The starting design is a 90-residue minibinder directed at an HTH araC/xylS-type domain-containing protein from Spirosoma telluris.

Target sequence: MLSTALNEGLGQHFFDYINRHRIEEAKRLFRQSTDAKLTVLEVLYQVGFNSKSSFNTLFRKYTGQTPTDYKNQTKPV

Starting binder sequence: MEPSLEEVERLIIAAARNFLENALRAAKLRKERGDPKKAIEYYLREVRRQFRALKDFARRVFGKDSSGVIRAIDSIMDEAERRIRRVLNS

The two are predicted to dock like this:
């Protein structure tokens, strides 16, 4: 029972961990980049997503906003 | 169906390989922008950061038994660095 319950949680914990890490790295890239040419597509690939759809879904899940909105809020002055 | 520790290990390895492929896609986009050669080392540092996150997870889950998974992740990371350098230096 304990081993089974632990294994059940490990798979979910892995996905939560890696996806949260990927989103945090994407946020960092949007905040730190002064390169106006940095695109959402480049960022999502760099942090390990295969598509805009999955990236947008998880970015909204973890941050409450779209990647585009987040990027616009962190534009250099 | 419940994942075993072996299944979690396979998930980690699959994530490392998926990241390798996507890091190559991002490298190609960077090459198209004409990034300077010194930017290669900055990009590789960011790539290593992602692989480090996978190794950190493996250490937490597998503890003393993590060395095999760590070596596998390192092997994929080394491959990624070789292929990224080829793309960015070509």
């Amino acid at each position: 029972m304990l081993s089974t319950a632990l294994n059940e949680g490990l798979g979910q914990h892995f996905f939560d961990y890696i996806n949260r890490h990927r989103i945090e790295e994407a946020k960092r890239l949007f905040r730190q980049s002064t390169d106006a040419k940095l695109t959402v597509l480049e960022v999502l690939y760099q942090v390990g997503f295969n598509s805009k759809s999955s990236f947008n879904t998880l970015f909204r899940k973890y941050t409450g906003q779209t990647p585009t909105d987040y990027k616009n809020q962190t534009k250099p002055v | 169906m419940e994942p075993s520790l072996e299944e979690v290990e396979r998930l980690i390895i699959a994530a490392a390989r998926n990241f390798l492929e996507n890091a190559l896609r991002a490298a190609k986009l960077r090459k198209e922008r004409g990034d300077p050669k010194k930017a290669i080392e900055y990009y590789l540092r960011e790539v290593r950061r992602q692989f480090r996150a996978l190794k950190d997870f493996a250490r937490r889950v597998f503890g003393k038994d993590s060395s095999g998974v760590i070596r596998a992740i390192d092997s994929i990371m080394d491959e990624a660095e070789r292929r990224i350098r080829r793309v960015l230096n070509s």

All structures here are computed, and every effect comes from a model's assessment of the interface, not from measurement.

The binder lays its first two helices across the target. At one end, binder Leu11, Ile12, Ala15, Leu54 and Phe57 gather around target Phe14. In the middle, binder Asn18 and Asn22 hydrogen-bond to the target's Gly48–Asn50 loop. At the other end, binder Ala26 and Leu29 lie against target Tyr45, while Arg30 and Arg33 form salt bridges with target Glu42. This design is the first template, and each candidate is compared with the template current at the time.

## Candidate 1: L5I

It seems from the prediction that the L5I variant binds about as strongly as the template. Leu5, early in helix 1, only grazes target Asn7 and Leu10. Isoleucine rests against Asn7, but this peripheral contact appears to add little, and Leu5 stays.

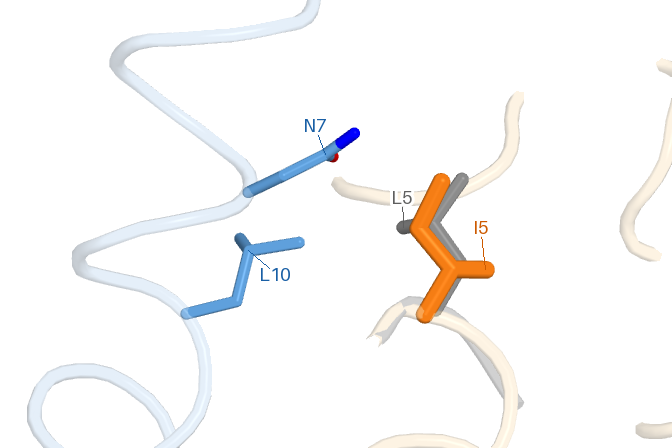
L5I beside target Asn7 and Leu10, with the old side chain gray, the new one orange and target residues blue. Dashes in these pictures mark polar contacts in a single prediction; the description keeps to bonds found in a majority of the models.

## Candidate 2: L11I + R60A

For L11I + R60A, the computed result is parity with the template. Ile11 keeps leucine's hydrophobic contacts with target Phe14 and Phe15. In helix 2, Ala60 gives up arginine's hydrogen bond and packing with target Tyr17, which suggests these are dispensable. Neither replacement is kept.

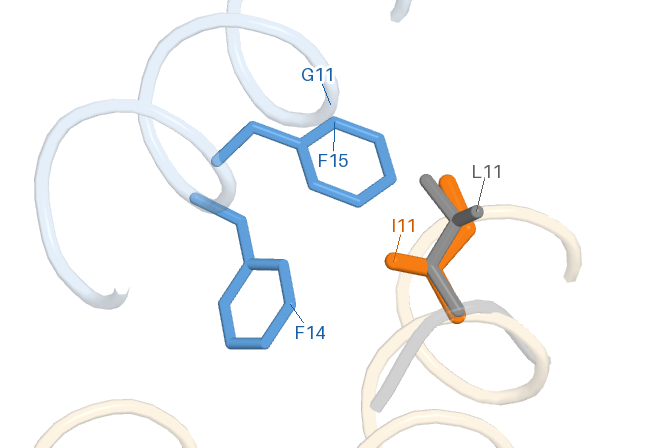
L11I with target Gly11, Phe14 and Phe15.

## Candidate 3: E2F + A15Y

After E2F + A15Y, the binder is predicted to hold the target far more loosely. The model cannot place it reliably, so the new contacts are unknown. In the template, Glu2 in the N-terminal loop sits near the like-charged target Glu8, and Ala15 fits against target Phe14. Tyrosine may be too large for that spot, though the replacements cannot be separated. Both are dropped.

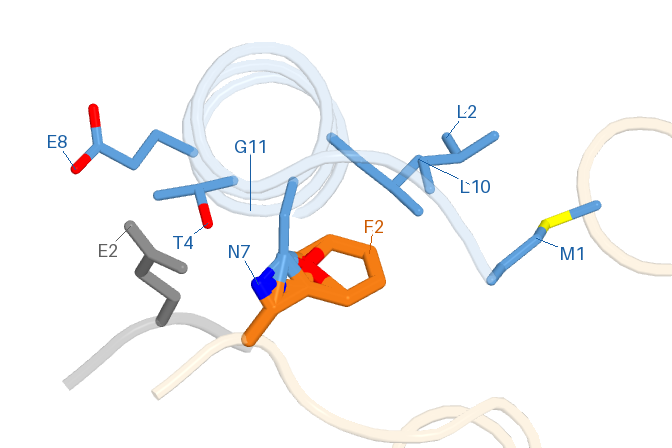
E2F near target Asn7, Glu8 and Leu10.

## Candidate 4: P3V + L11M

When P3V + L11M is introduced, predicted binding improves. Val3 has less contact with target Asn7 than proline had. Met11 stays on target Phe14 and trades Phe15 for Gly11; its flexible chain may settle better over the space a glycine leaves. Elsewhere, binder Gln50 gains packing with target Val47, and Asn18 loses its hydrogen bond to target Asn50. The credit cannot be divided, and both replacements enter the template.

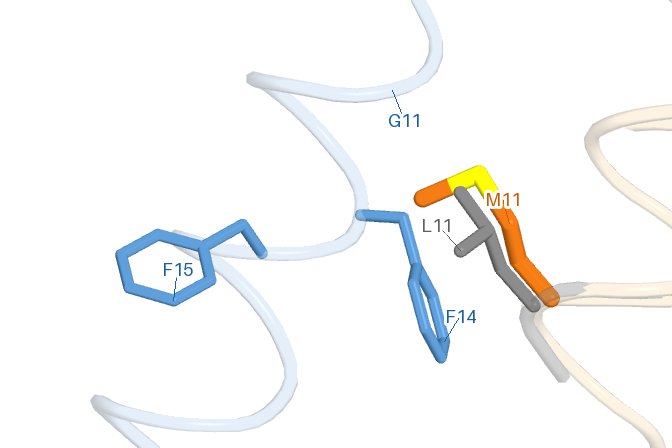
L11M with target Gly11, Phe14 and Phe15.

## Candidate 5: A23S + F57K

From what the model says, A23S + F57K likely diminishes binding greatly, and no dependable arrangement of the complex emerges. Ala23 only skims target Tyr45, whereas Phe57 nestles among target His13, Phe14 and Tyr17. Putting a charge in this aromatic cluster is the more plausible cause, although it is not tested alone. The template stands.

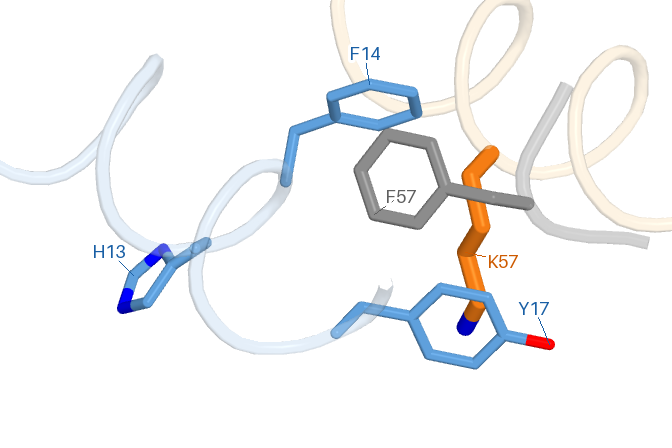
F57K with target His13, Phe14 and Tyr17.

## Candidate 6: A26M

The modelled interaction between the target and the A26M variant suffers badly. Ala26 holds helix 1 close against target Tyr45 and Gln46, and with methionine the binder's position becomes uncertain. There is probably no room for a long side chain here, so alanine stays.

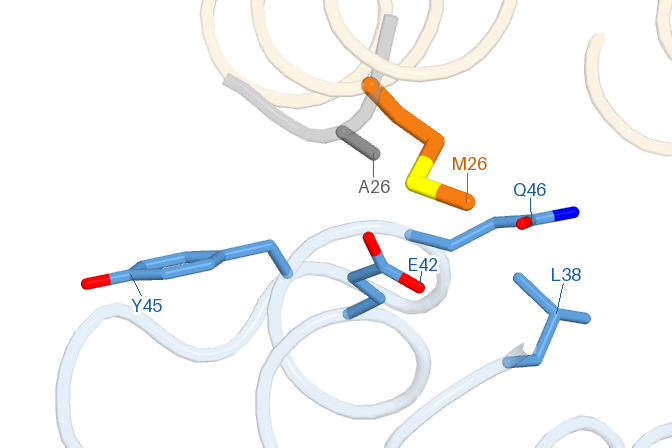
A26M with target Leu38, Glu42, Tyr45 and Gln46.

## Candidate 7: E7P + I12L

The E7P + I12L variant seems, by prediction, to bind about as strongly as the template. Glu7 has no lasting contact, and proline just brushes target Asn7; its place near the start of helix 1 may explain why it is tolerated. Leu12 covers target Phe14 as isoleucine does. Neither is carried forward.

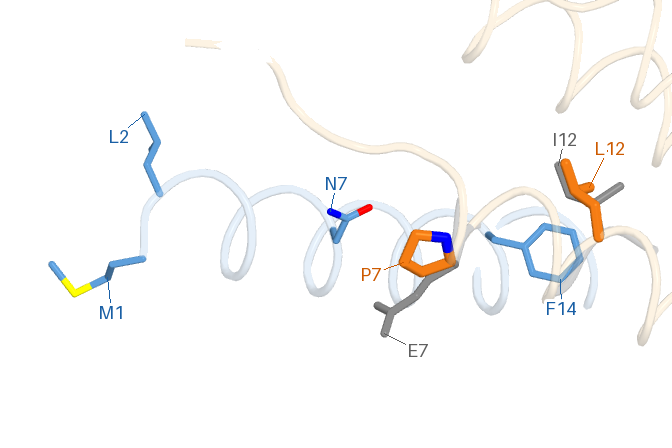
E7P + I12L with target Met1, Leu2, Asn7 and Phe14.

## Candidate 8: A26F + F57Y

Computed binding for A26F + F57Y shows a large loss. Tyr57 keeps the aromatic contacts and adds hydrogen bonds to target His13 and the Phe14 backbone. Phe26 meets target Glu42 and Gln46 but leaves Tyr45, while binder Leu29 loses target Leu41 and Glu42, and Asn22 loses its packing with target Gly48. Together with A26M, this suggests that bulk at position 26 pries helix 1 away. The tyrosine's own effect is unresolved, and both are dropped.

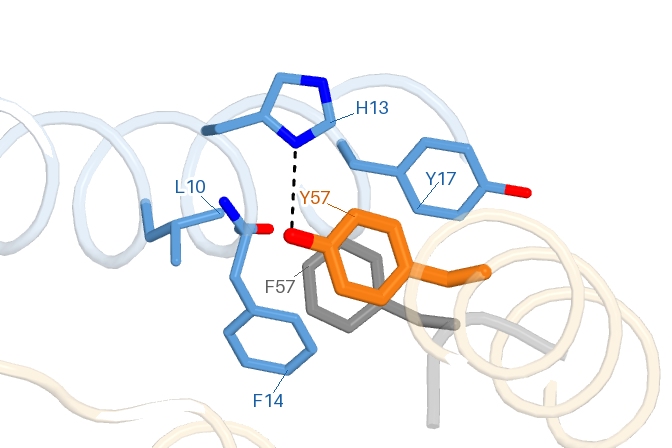
F57Y with target Leu10, His13, Phe14 and Tyr17.

## Candidate 9: Q50H + R60I

After Q50H + R60I, the predicted hold is about as tight as the template's. His50 preserves glutamine's hydrogen bond to target His21 and its packing with Val47, trading a bond to the Val47 backbone for contact with Glu25. Ile60 leaves target Tyr17, again suggesting that Arg60 matters little. The template is unchanged.

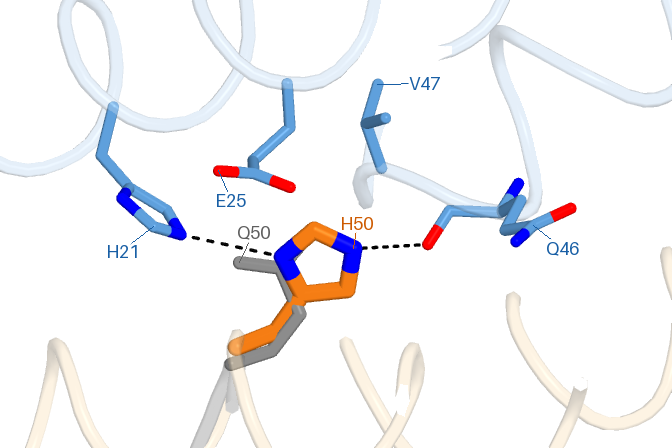
Q50H with target His21, Glu25, Gln46 and Val47.

## Candidate 10: N22S

Introducing N22S improves predicted binding. Asn22, midway along helix 1, hydrogen-bonds to the backbone of target Gly48 and Phe49 and touches Asn50. Serine bonds to the Tyr45 backbone instead, while staying against Tyr45 and Gly48. A smaller side chain that can still donate a hydrogen bond may fit this close approach better. Ser22 joins the template.

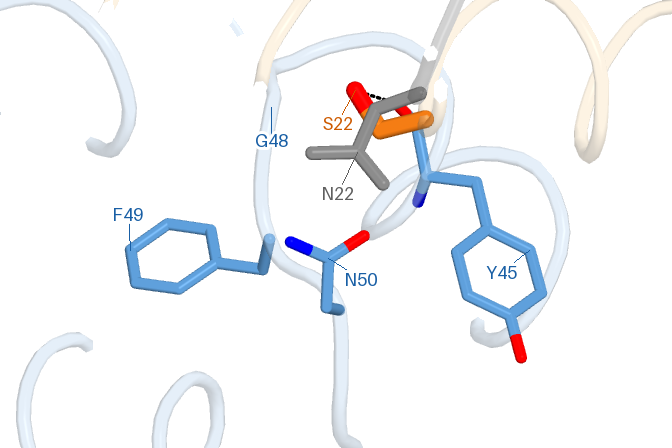
N22S with target Tyr45, Gly48, Phe49 and Asn50.

## Candidate 11: R25K

According to the model, R25K likely has no effect on binding. Lysine lies along target Tyr45 as arginine does, and its added hydrogen bond to target Asn50 brings no evident benefit. Arg25 stays.

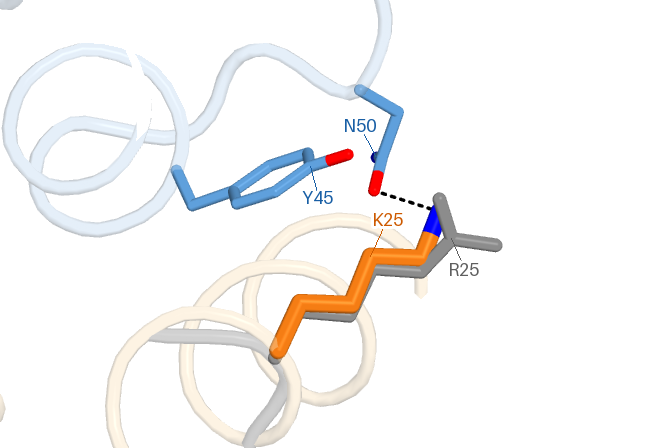
R25K with target Tyr45 and Asn50.

## Candidate 12: N18Q + F19T

The computed interaction with the N18Q + F19T variant benefits. In the template, Asn18 hardly reaches target Asn50; the longer glutamine hydrogen-bonds to it and to the Gly48 backbone. Thr19 gives up phenylalanine's packing with target Val47 and Gly48 but bonds to target Arg22, as does the backbone of binder Ala15. Binder Ser22 switches its bond to the target's Phe49 backbone. Polar partners appear to suit this region, though neither replacement is isolated. Both enter the template.

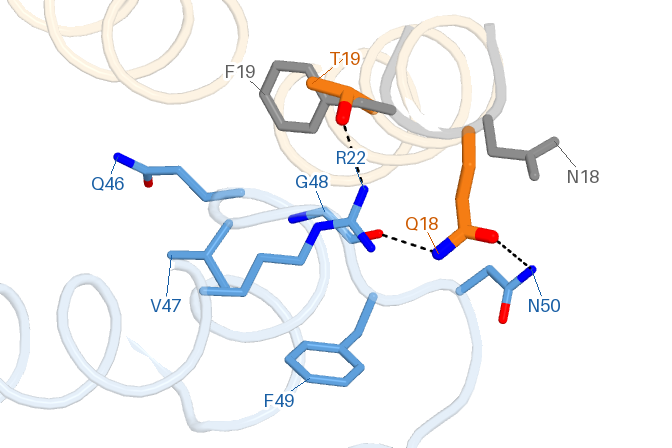
N18Q + F19T with target Arg22, Val47, Gly48 and Asn50.

## Candidate 13: E46S + Q50L

It seems that the E46S + Q50L variant matches the template in predicted strength. Binder Glu46 pairs with target Arg28 but sits near the like-charged Glu25; serine removes both interactions and hydrogen-bonds to target Glu25 and Gln46. Leu50 loses the bond to target His21 and rests against target Arg22 and Val47. Binder Arg30 also loses its salt bridge, and Gln18 its bond to target Asn50. Gains and losses may cancel, and neither replacement is kept.

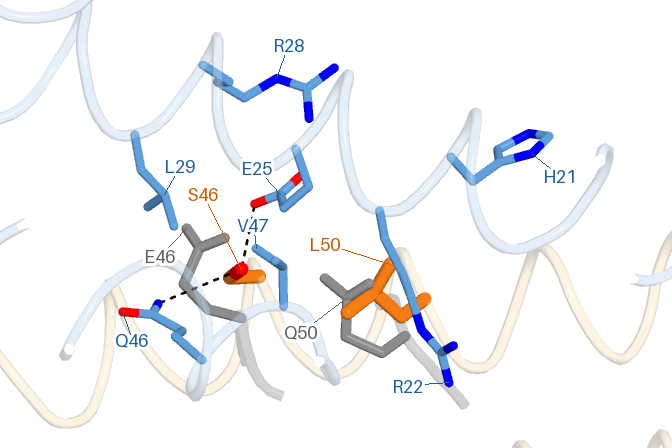
E46S + Q50L with target His21, Arg22, Glu25, Arg28, Gln46 and Val47.

## Candidate 14: E2N + R25K

For E2N + R25K, modelled binding is on a par with the template. Asn2 removes the like-charge pairing with target Glu8 but makes no lasting contact, and Lys25 remains against target Tyr45. The repulsion at the binder's tip appears to cost little, and the template stands.

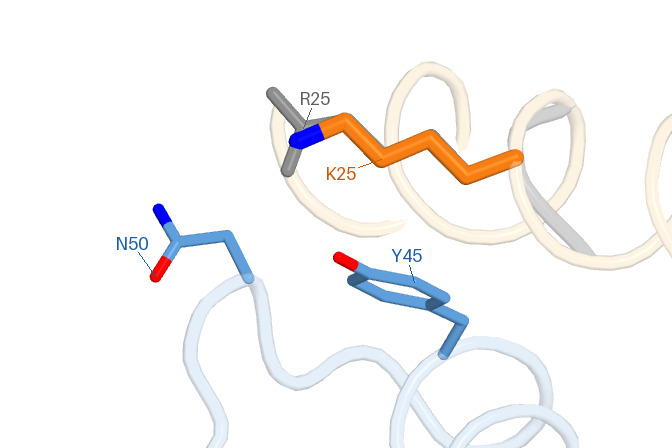
R25K beside target Tyr45 and Asn50.

## Candidate 15: R33K + A53L

After R33K + A53L, the binder is expected to hold on far more loosely. Arg33 bridges target Asp35 and Glu42; lysine keeps only the Glu42 bridge and bonds to the Lys37 backbone, while binder Arg30 picks up Asp35. Leu53 retains alanine's contacts with target Tyr17 and His21, but binder Gln50 loses its bond to His21. Crowding by leucine or the loss of arginine's broad charged group could be responsible, though the contacts do not explain so large a drop. Both are discarded.

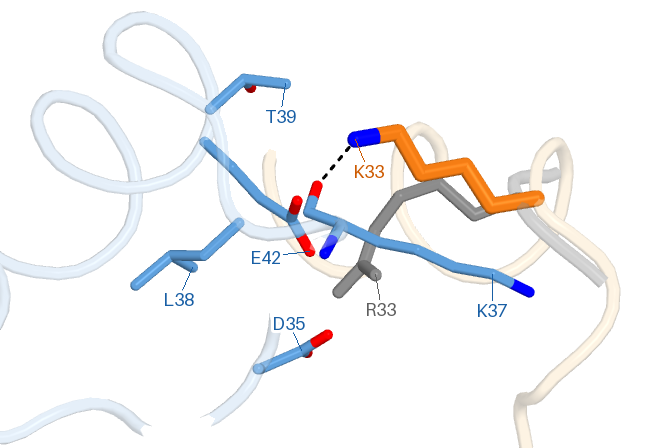
R33K with target Asp35, Lys37 and Glu42.

## Candidate 16: Y42R

When Y42R is introduced, predicted binding is essentially unchanged. Neither side chain at this helix 2 position has lasting contact with the target, and a new hydrogen bond from binder Gln50 to target Glu25 makes no evident difference. Tyr42 stays.

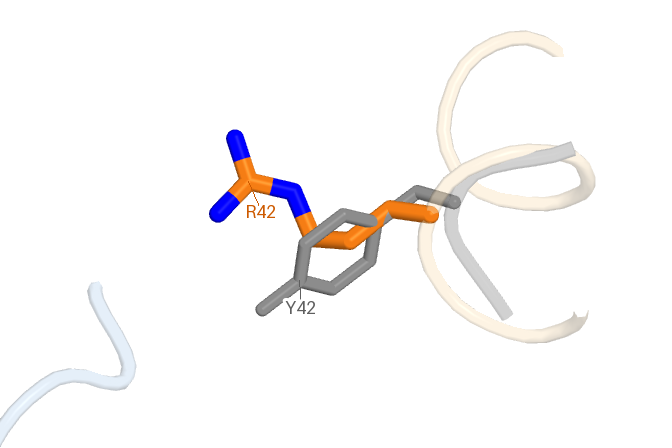
Y42R, with no target residue close enough to be drawn.

## Candidate 17: R25K

The model indicates that R25K, now alone on the current template, likely leaves binding as it is. Both side chains rest against target Tyr45, so either long basic residue seems adequate. Arginine is retained.

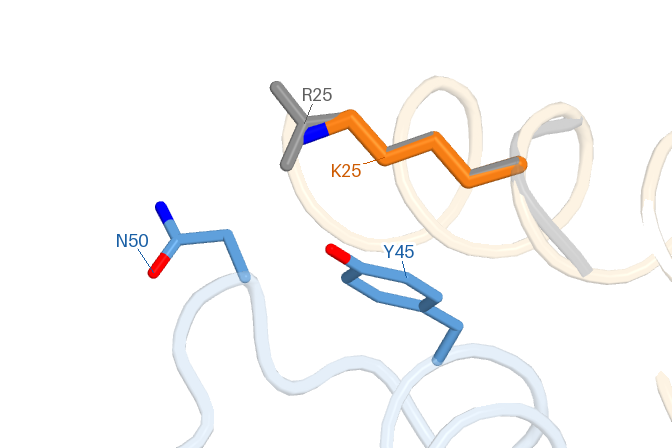
R25K next to target Tyr45 and Asn50.

## Candidate 18: I12L + R30M

The predicted interaction with the I12L + R30M variant suffers greatly. Leu12 still covers target Phe14. Uncharged Met30 loses the salt bridge with target Glu42 and only grazes Glu42 and Gln46, while the bonds from binder Ala15 to target Arg22 and from Gln18 to target Asn50 disappear. Since I12L is tolerated in candidate 7, R30M is the likelier cause. However, candidate 13 loses the same bridge without a net penalty, so the bridge alone may not explain the drop. Neither is kept.

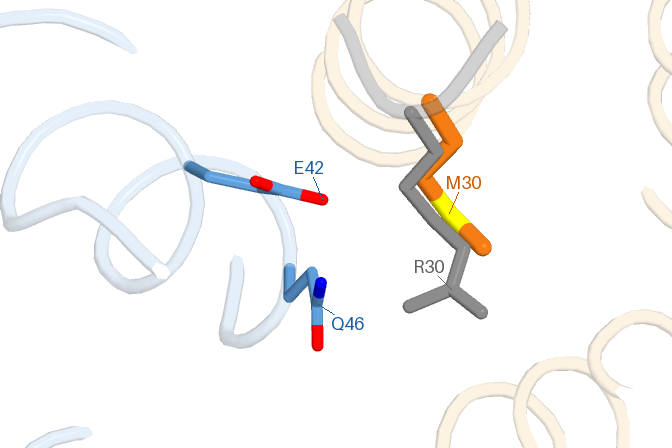
R30M with target Glu42 and Gln46.

## The final design

The best design is candidate 12, carrying P3V + L11M + N18Q + F19T + N22S. It is predicted to bind far better than the starting design, and its interface is modelled with confidence.

Final binder sequence: MEVSLEEVERMIIAAARQTLESALRAAKLRKERGDPKKAIEYYLREVRRQFRALKDFARRVFGKDSSGVIRAIDSIMDEAERRIRRVLNS

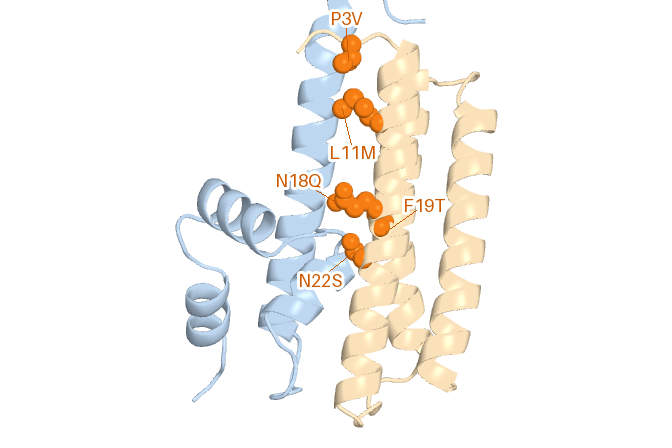
The final complex, with the target pale blue, the binder pale orange and the side chains that differ from the start as orange spheres.

## What this target wants

The predictions favor hydrophobic cover for target Phe14, supplied by binder Met11, Ile12, Ala15, Leu54 and the aromatic Phe57. In the middle, they favor polar side chains of suitable length: a small serine at binder position 22 beside the target's Gly48–Asn50 loop, and the pair Gln18 and Thr19 reaching target Asn50 and Arg22. Against target Tyr45 they favor alanine at binder position 26, with Leu29 alongside. Near target Asp35 and Glu42, they favor keeping binder Arg30 and Arg33.

The clearest thing to avoid is bulk at binder position 26. Larger residues at 15 or 53, lysine at 33 or 57, and methionine at 30 also accompany large predicted losses, although each appears only with a second replacement. Binder positions 5, 25, 42 and 60 tolerate the replacements tried, with no predicted gain.